# Reshaping an antibody against a DUF4911 domain-containing protein

Our target is a DUF4911 domain-containing protein from a Deltaproteobacteria bacterium.

Target sequence: MSAGRDEVVEIHLELPPGDIAYVKFIVESYEGIGVMRTIDRAAARVVLIVAADFERDARAILESLRHEVPWEEIPSSGGGG

Starting antibody Fv, numbered sequentially along each chain: VH: QVQLQESGAEVMKPGASVKISCKATGYTFTKYYIEWVKQRPGHGLEWIGEIFPGDGETYYNEKFKGKATFTADTSSNTAYMQLSSLTSEDSAVYYCARTQLRKSYWGQGTTLTVSS VL: DIELTQSPATLSVTPGDSVSLSCRASQSVDKFLHWYQQKSHESPRLLIKYAYKSLSGIPSRFSGSGSGTDFTLSINSVETEDFGMYFCQQGYDTESTFGGGTKLEIK

Every structure and outcome here reflects a model's prediction about the interface, not an experiment.

## 1. Heavy-chain 31 and 55

We begin by swapping heavy-chain lysine 31 to glutamate and aspartate 55 to leucine. This is predicted to diminish binding sharply. In the starting design, our baseline, Lys31 in CDR-H1 forms a salt bridge with the target's Asp19, and Asp55 in CDR-H2 forms one with its Arg41. The mutant cannot be docked reliably, perhaps because it puts acid against acid and strips a partner from the arginine.

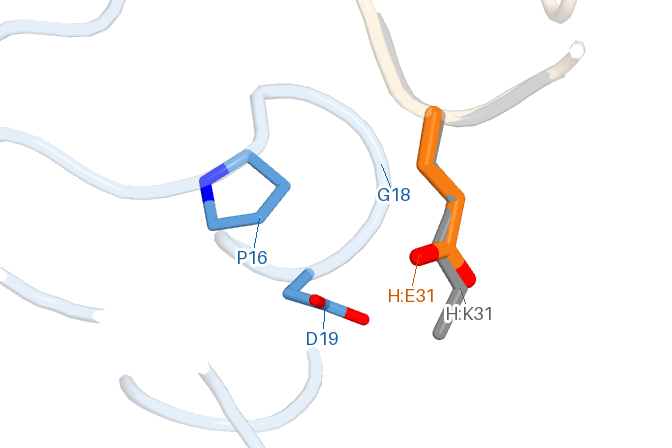
Heavy-chain lysine 31 to glutamate, overlaid on the baseline pose, with the old side chain gray, the new one orange, and target Pro16, Gly18 and Asp19 blue. Only one of the repeated predictions is pictured each time, with dashes for its possible hydrogen bonds; the text follows the consensus of the predictions, so the two can differ.

## 2. Heavy-chain 101

Now take heavy-chain leucine 101 to phenylalanine, which is predicted to be severely damaging. This CDR-H3 leucine nestles among the target's Glu14, Leu15, Pro16, Pro70 and Glu72, while its backbone hydrogen-bonds to Glu14. With phenylalanine, no convincing complex emerges. Both are hydrophobic, so I suspect the broad, rigid ring simply doesn't fit.

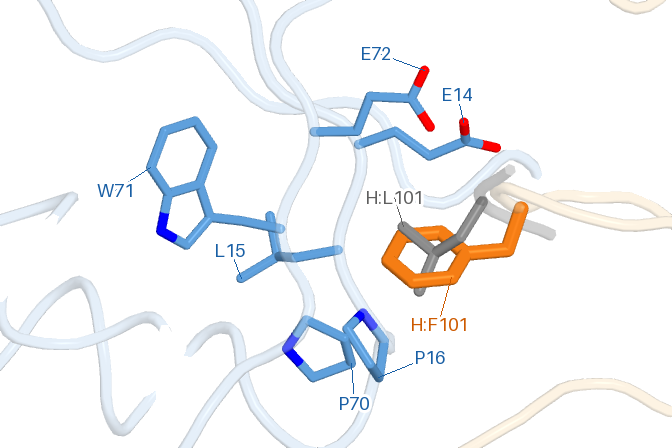
Heavy-chain leucine 101 to phenylalanine, among target Glu14, Leu15, Pro16 and Pro70 to Glu72.

## 3. Heavy-chain 55 and light-chain 32

Here we swap heavy-chain aspartate 55 to glutamate and light-chain phenylalanine 32 to tyrosine. The pair is predicted to boost binding. The CDR-L1 ring still lies against the target's Arg45, while Glu55 gives up the salt bridge and only grazes Arg41. Nearby, heavy-chain Tyr33 gains a hydrogen bond to the target's Arg41 backbone, and heavy-chain Phe52 reaches its Gly18. The loops may be settling more snugly, though we can't credit either swap alone. This becomes the baseline.

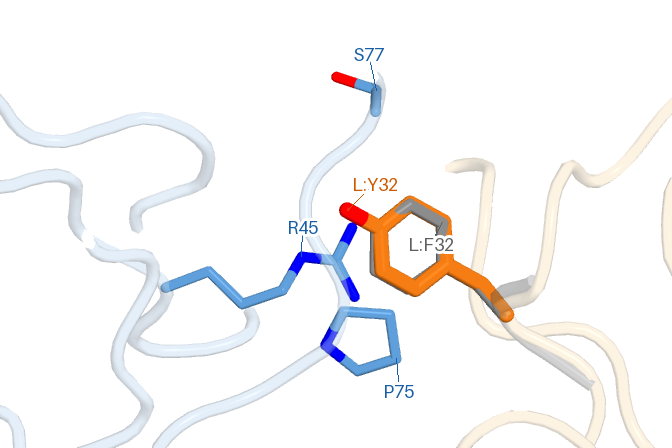
Light-chain phenylalanine 32 to tyrosine, with target Arg45, Pro75 and Ser77.

## 4. Heavy-chain 33 and light-chain 32

What about heavy-chain tyrosine 33 to lysine, with light-chain tyrosine 32 to lysine? That is predicted to be very harmful. Heavy-chain Tyr33 covers the target's Pro17 and Ala42 and bonds to its Arg41 backbone, while light-chain Tyr32 rests on its Arg45. The mutant's placement is uncertain, but replacing two flat rings with positive charges near arginines is a plausible cause.

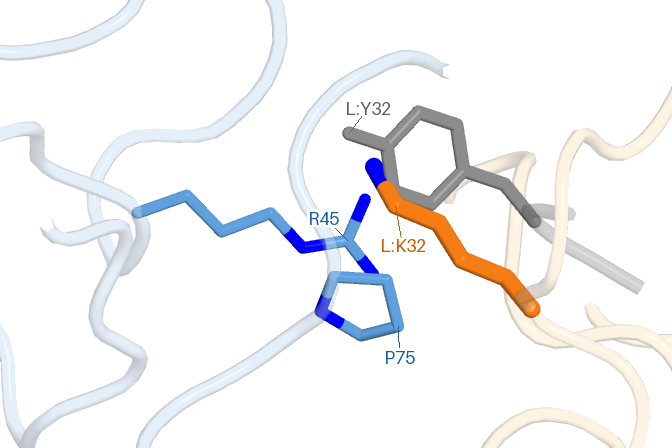
Light-chain tyrosine 32 to lysine, with target Arg45 and Pro75.

## 5. Heavy-chain 33, light-chain 30 and 50

This mutant combines heavy-chain tyrosine 33 to glutamine with light-chain aspartate 30 to glycine and tyrosine 50 to phenylalanine. Binding is predicted to diminish greatly, and the model finds no dependable arrangement. We lose the heavy-chain Tyr33 ring again, along with the light-chain side chain touching the target's Ser77. In CDR-L2, phenylalanine could still cover the target's Ile74 and Pro75, but lacks the hydroxyl that bonds to its Glu14. Any of these losses could matter.

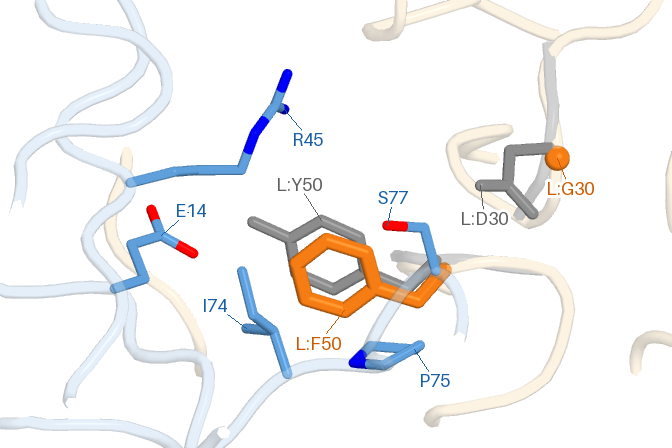
Light-chain tyrosine 50 to phenylalanine and aspartate 30 to glycine, overlaid on the baseline pose, with target Glu14, Arg45, Ile74, Pro75 and Ser77.

## 6. Heavy-chain 32 and 101

Swapping heavy-chain tyrosine 32 to leucine and leucine 101 to lysine is predicted to be highly damaging. In the baseline, Tyr32 leans on the target's Pro16, and Leu101 meets its Pro16, Pro70 and Trp71. You might expect lysine to suit the target's neighboring Glu14 and Glu72, yet no credible binding mode appears. Burying a charge may be costly, though the missing ring could contribute too.

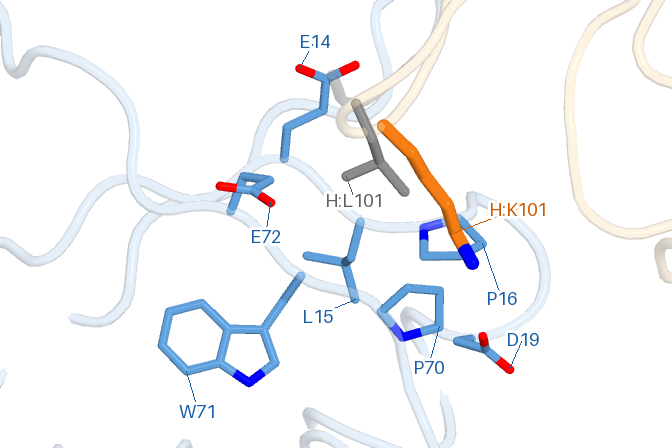
Heavy-chain leucine 101 to lysine, overlaid on the baseline pose, with target Glu14, Pro16, Pro70, Trp71 and Glu72.

## 7. Light-chain 31

Next comes light-chain lysine 31 to aspartate, a swap predicted to be advantageous. Either side chain touches the target's Pro75 from CDR-L1, and the only addition is distant, where heavy-chain Leu101 regains contact with the target's Leu15. The contacts explain little, but shedding the positive charge may help. We carry this one forward.

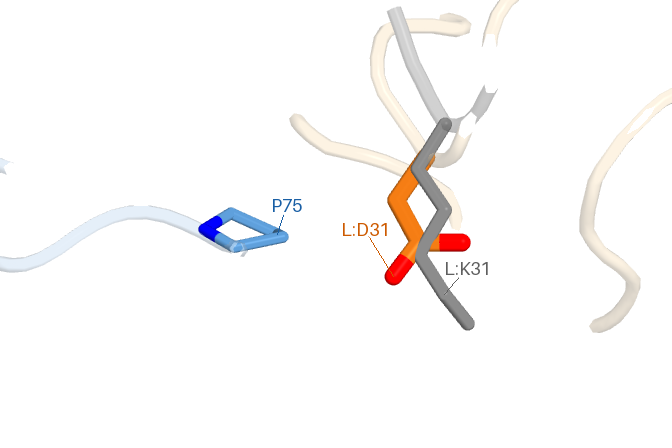
Light-chain lysine 31 to aspartate, beside target Pro75.

## 8. Heavy-chain 59 and 101

We swap heavy-chain tyrosine 59 to glutamate and leucine 101 to arginine, and the result is predicted to be extremely harmful. Tyr59 in CDR-H2 had covered the target's Ala42, a small nonpolar surface with little to offer an acid. The complex is now too uncertain to read. Still, phenylalanine, lysine and arginine are all longer than leucine, so heavy-chain 101 may have little room to spare.

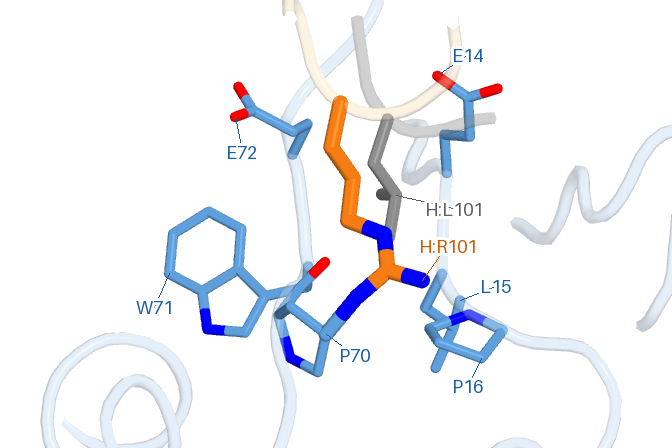
Heavy-chain leucine 101 to arginine, with target Glu14, Pro16, Pro70, Trp71 and Glu72.

## 9. Heavy-chain 100 and light-chain 31

Consider heavy-chain glutamine 100 to methionine, together with light-chain aspartate 31 to glutamate. This mutant is predicted to boost binding. Where the CDR-H3 glutamine only skimmed the surface, methionine settles against the target's Pro17 and Ala44, as a flexible, nonpolar chain might. Light-chain Glu31 stays on the target's Pro75.

There is a trade: heavy-chain Lys31 loses its backbone hydrogen bond to the target's Gly18 and its packing against Asp19, and heavy-chain Tyr32 leaves the target's Pro16. Both swaps join the baseline.

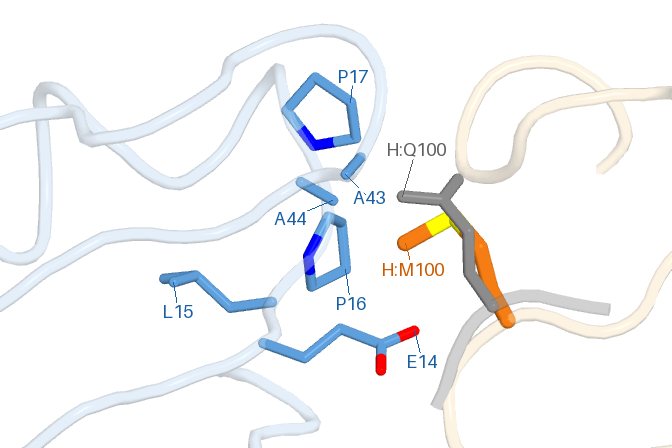
Heavy-chain glutamine 100 to methionine, with target Leu15, Pro16, Pro17 and Ala44.

## 10. Light-chain 92

Light-chain tyrosine 92 to lysine is predicted to be harmless, without a clear gain. The CDR-L3 tyrosine hardly reaches the target's Asp40 and Arg45. Lysine makes a hydrogen bond to that arginine, but through its own backbone, so the side chain seems to matter little. The baseline stands.

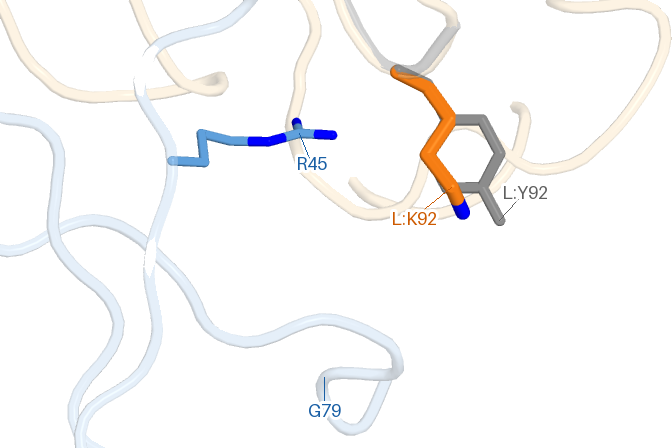
Light-chain tyrosine 92 to lysine, with target Arg45 and Gly79.

## 11. Heavy-chain 52, light-chain 53 and 92

Now we combine heavy-chain phenylalanine 52 to tyrosine with light-chain lysine 53 to leucine and tyrosine 92 to lysine. Together they are predicted to be helpful. Heavy-chain Tyr52 keeps its ring on the target's Pro17 and Gly18 and adds a hydrogen bond to the Gly18 backbone. In CDR-L2, Leu53 gives the target's Pro75 a nonpolar partner where lysine made only glancing contact. Light-chain Lys92 remains peripheral.

Elsewhere, light-chain Tyr50 packs against and hydrogen-bonds to the target's Arg45, and light-chain Glu31 reaches its Ser77, although light-chain Tyr32 loses a bond to the target's Pro75 backbone. All three swaps go forward, with the credit unresolved.

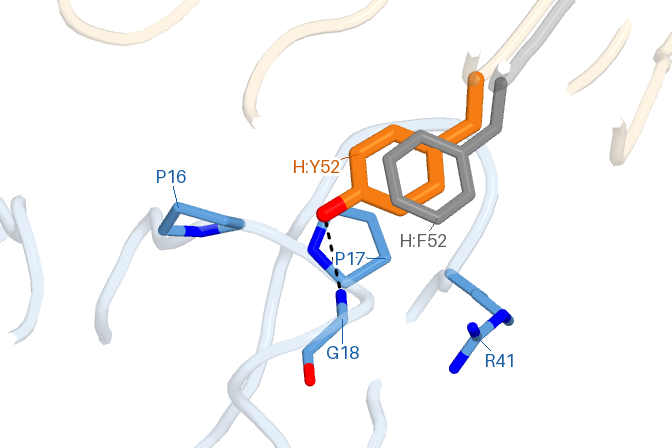
Heavy-chain phenylalanine 52 to tyrosine, with target Pro16, Pro17, Gly18 and Arg41.

## 12. Light-chain 32

Returning light-chain tyrosine 32 to phenylalanine is predicted to be tolerated, with binding essentially unchanged. The ring stays on the target's Arg45 and also meets its Ser77, while light-chain Tyr50 and Glu31 lose their respective contacts with those residues. The hydroxyl looks dispensable here, but with nothing gained, we keep tyrosine.

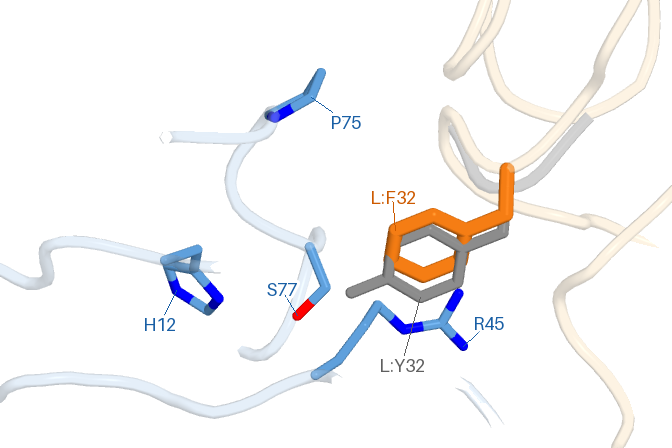
Light-chain tyrosine 32 to phenylalanine, with target His12, Arg45, Pro75 and Ser77.

## 13. Heavy-chain 32, light-chain 50 and 94

This time we swap heavy-chain tyrosine 32 to threonine, light-chain tyrosine 50 to alanine and light-chain threonine 94 to leucine. The combination is predicted to diminish binding drastically, leaving no trustworthy structure. Light-chain Tyr50 had hydrogen-bonded to the target's Glu14 and Arg45 while covering Ile74 and Pro75, far beyond alanine's reach. But we also remove a ring from the target's Pro70 and add bulk beside its Ala42, so the blame may be shared.

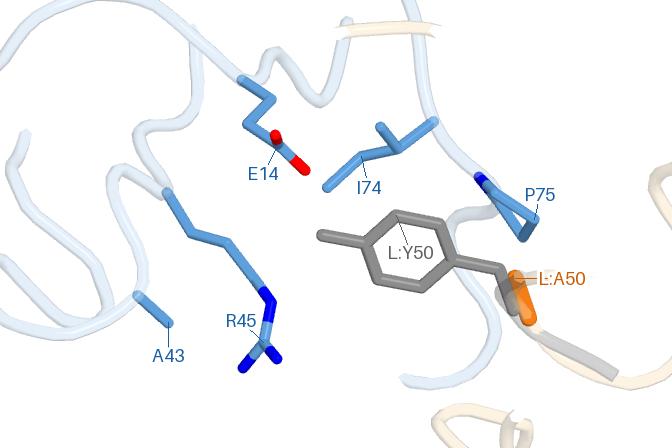
Light-chain tyrosine 50 to alanine, overlaid on the baseline pose, with target Glu14, Arg45, Ile74 and Pro75.

## 14. Light-chain 31

With light-chain glutamate 31 to tyrosine, the swap is predicted to be harmless but no improvement. Tyrosine holds on to the target's Pro75 and gives up glutamate's packing and hydrogen bond with Ser77. Apparently this position doesn't require an acid. The baseline stays.

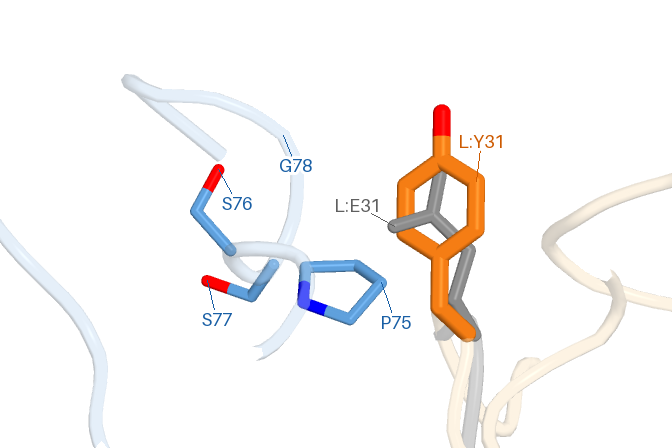
Light-chain glutamate 31 to tyrosine, beside target Pro75 to Gly78.

## 15. Heavy-chain 52 and 100

Suppose we revert heavy-chain tyrosine 52 to phenylalanine and methionine 100 to glutamine. That is predicted to be harmful. The hydrogen bond from the ring to the target's Gly18 disappears, and glutamine cannot match methionine's current packing against its Leu15, Pro16 and Ala44. Heavy-chain Lys31 and Tyr32 recover their earlier contacts, seemingly without compensating. This supports keeping Tyr52 and Met100, though it doesn't separate them.

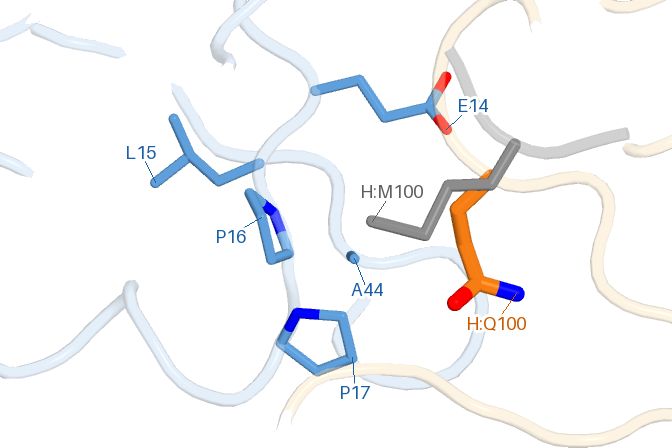
Heavy-chain methionine 100 to glutamine, with target Glu14 to Pro17 and Ala44.

## 16. Light-chain 31

Light-chain glutamate 31 to histidine is predicted to be tolerated, leaving binding about level. Histidine still touches the target's Pro75 and hydrogen-bonds to the Ser76 backbone instead of Ser77. Quite different side chains serve here, which suggests the earlier benefit came from removing lysine. We retain glutamate.

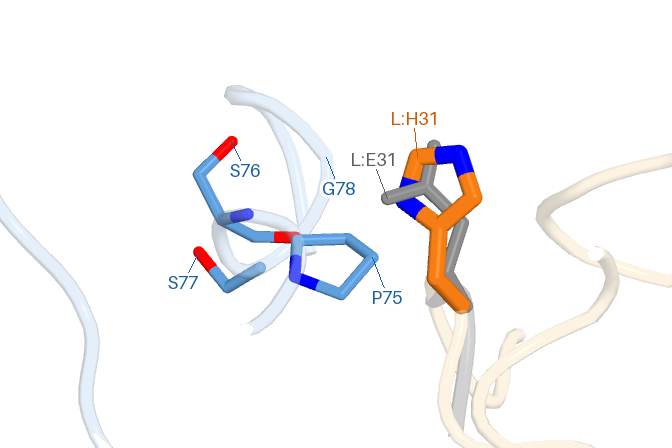
Light-chain glutamate 31 to histidine, beside target Pro75 to Gly78.

## 17. Heavy-chain 59 and light-chain 32

We pair heavy-chain tyrosine 59 to asparagine with light-chain tyrosine 32 to phenylalanine, and this is predicted to be damaging. The short asparagine scarcely reaches the target's Ala42, while phenylalanine remains on its Arg45. Light-chain Lys92 gains a backbone bond to that arginine, but light-chain Tyr50 loses its bond there. Heavy-chain Arg102 and light-chain Glu31 also lose packing against the target's Glu72 and Ser77, respectively. Since phenylalanine alone was neutral on this baseline, losing heavy-chain Tyr59 is the likelier cause.

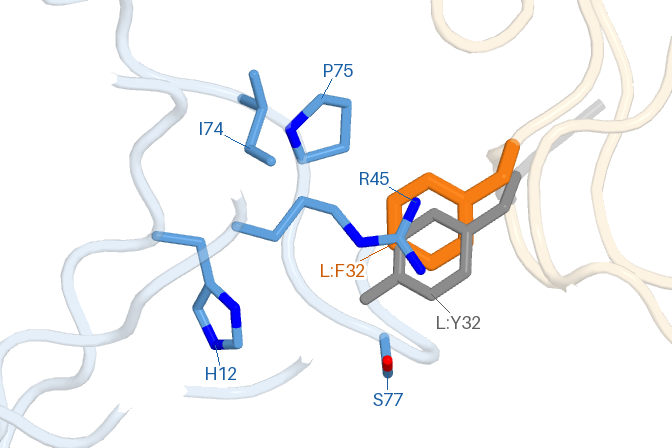
Light-chain tyrosine 32 to phenylalanine, with target Arg45, Ile74, Pro75 and Ser77.

## What this target wants

Our best design is mutant 11, which is confidently modelled and predicted to bind far better than the start. It carries new heavy-chain Tyr52, Glu55 and Met100, and light-chain Glu31, Tyr32, Leu53 and Lys92.

Final sequence: VH: QVQLQESGAEVMKPGASVKISCKATGYTFTKYYIEWVKQRPGHGLEWIGEIYPGEGETYYNEKFKGKATFTADTSSNTAYMQLSSLTSEDSAVYYCARTMLRKSYWGQGTTLTVSS VL: DIELTQSPATLSVTPGDSVSLSCRASQSVDEYLHWYQQKSHESPRLLIKYAYLSLSGIPSRFSGSGSGTDFTLSINSVETEDFGMYFCQQGKDTESTFGGGTKLEIK

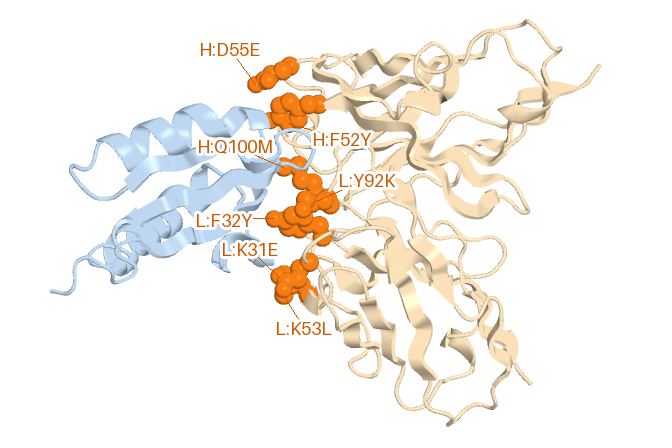
The final complex, with the target pale blue, the antibody pale orange and side chains that differ from the start as orange spheres.

The predictions favor nonpolar CDR-H3 side chains that fit closely: Leu101 beside the target's Pro70 and Trp71, and Met100 against its Leu15, Pro16 and Ala44. Around them, they favor rings. Heavy-chain tyrosines 32, 33, 52 and 59 cover the target's prolines, Gly18 and Ala42. Light-chain Tyr50 links the target's Glu14 and Arg45, and light-chain 32 takes either tyrosine or phenylalanine. Much of this rests on combined swaps.

The favored design also pairs charges: heavy-chain Lys31 with the target's Asp19, heavy-chain Glu55 and Glu57 with its Arg41, heavy-chain Arg102 with its Glu72, and light-chain Lys49 with its Glu14. Near the target's Pro75, the predictions favor leucine at light-chain 53 and several alternatives to lysine at light-chain 31. They argue against breaking charge pairs, trading the contacting rings for small or charged residues, and putting anything bulkier or charged at heavy-chain 101.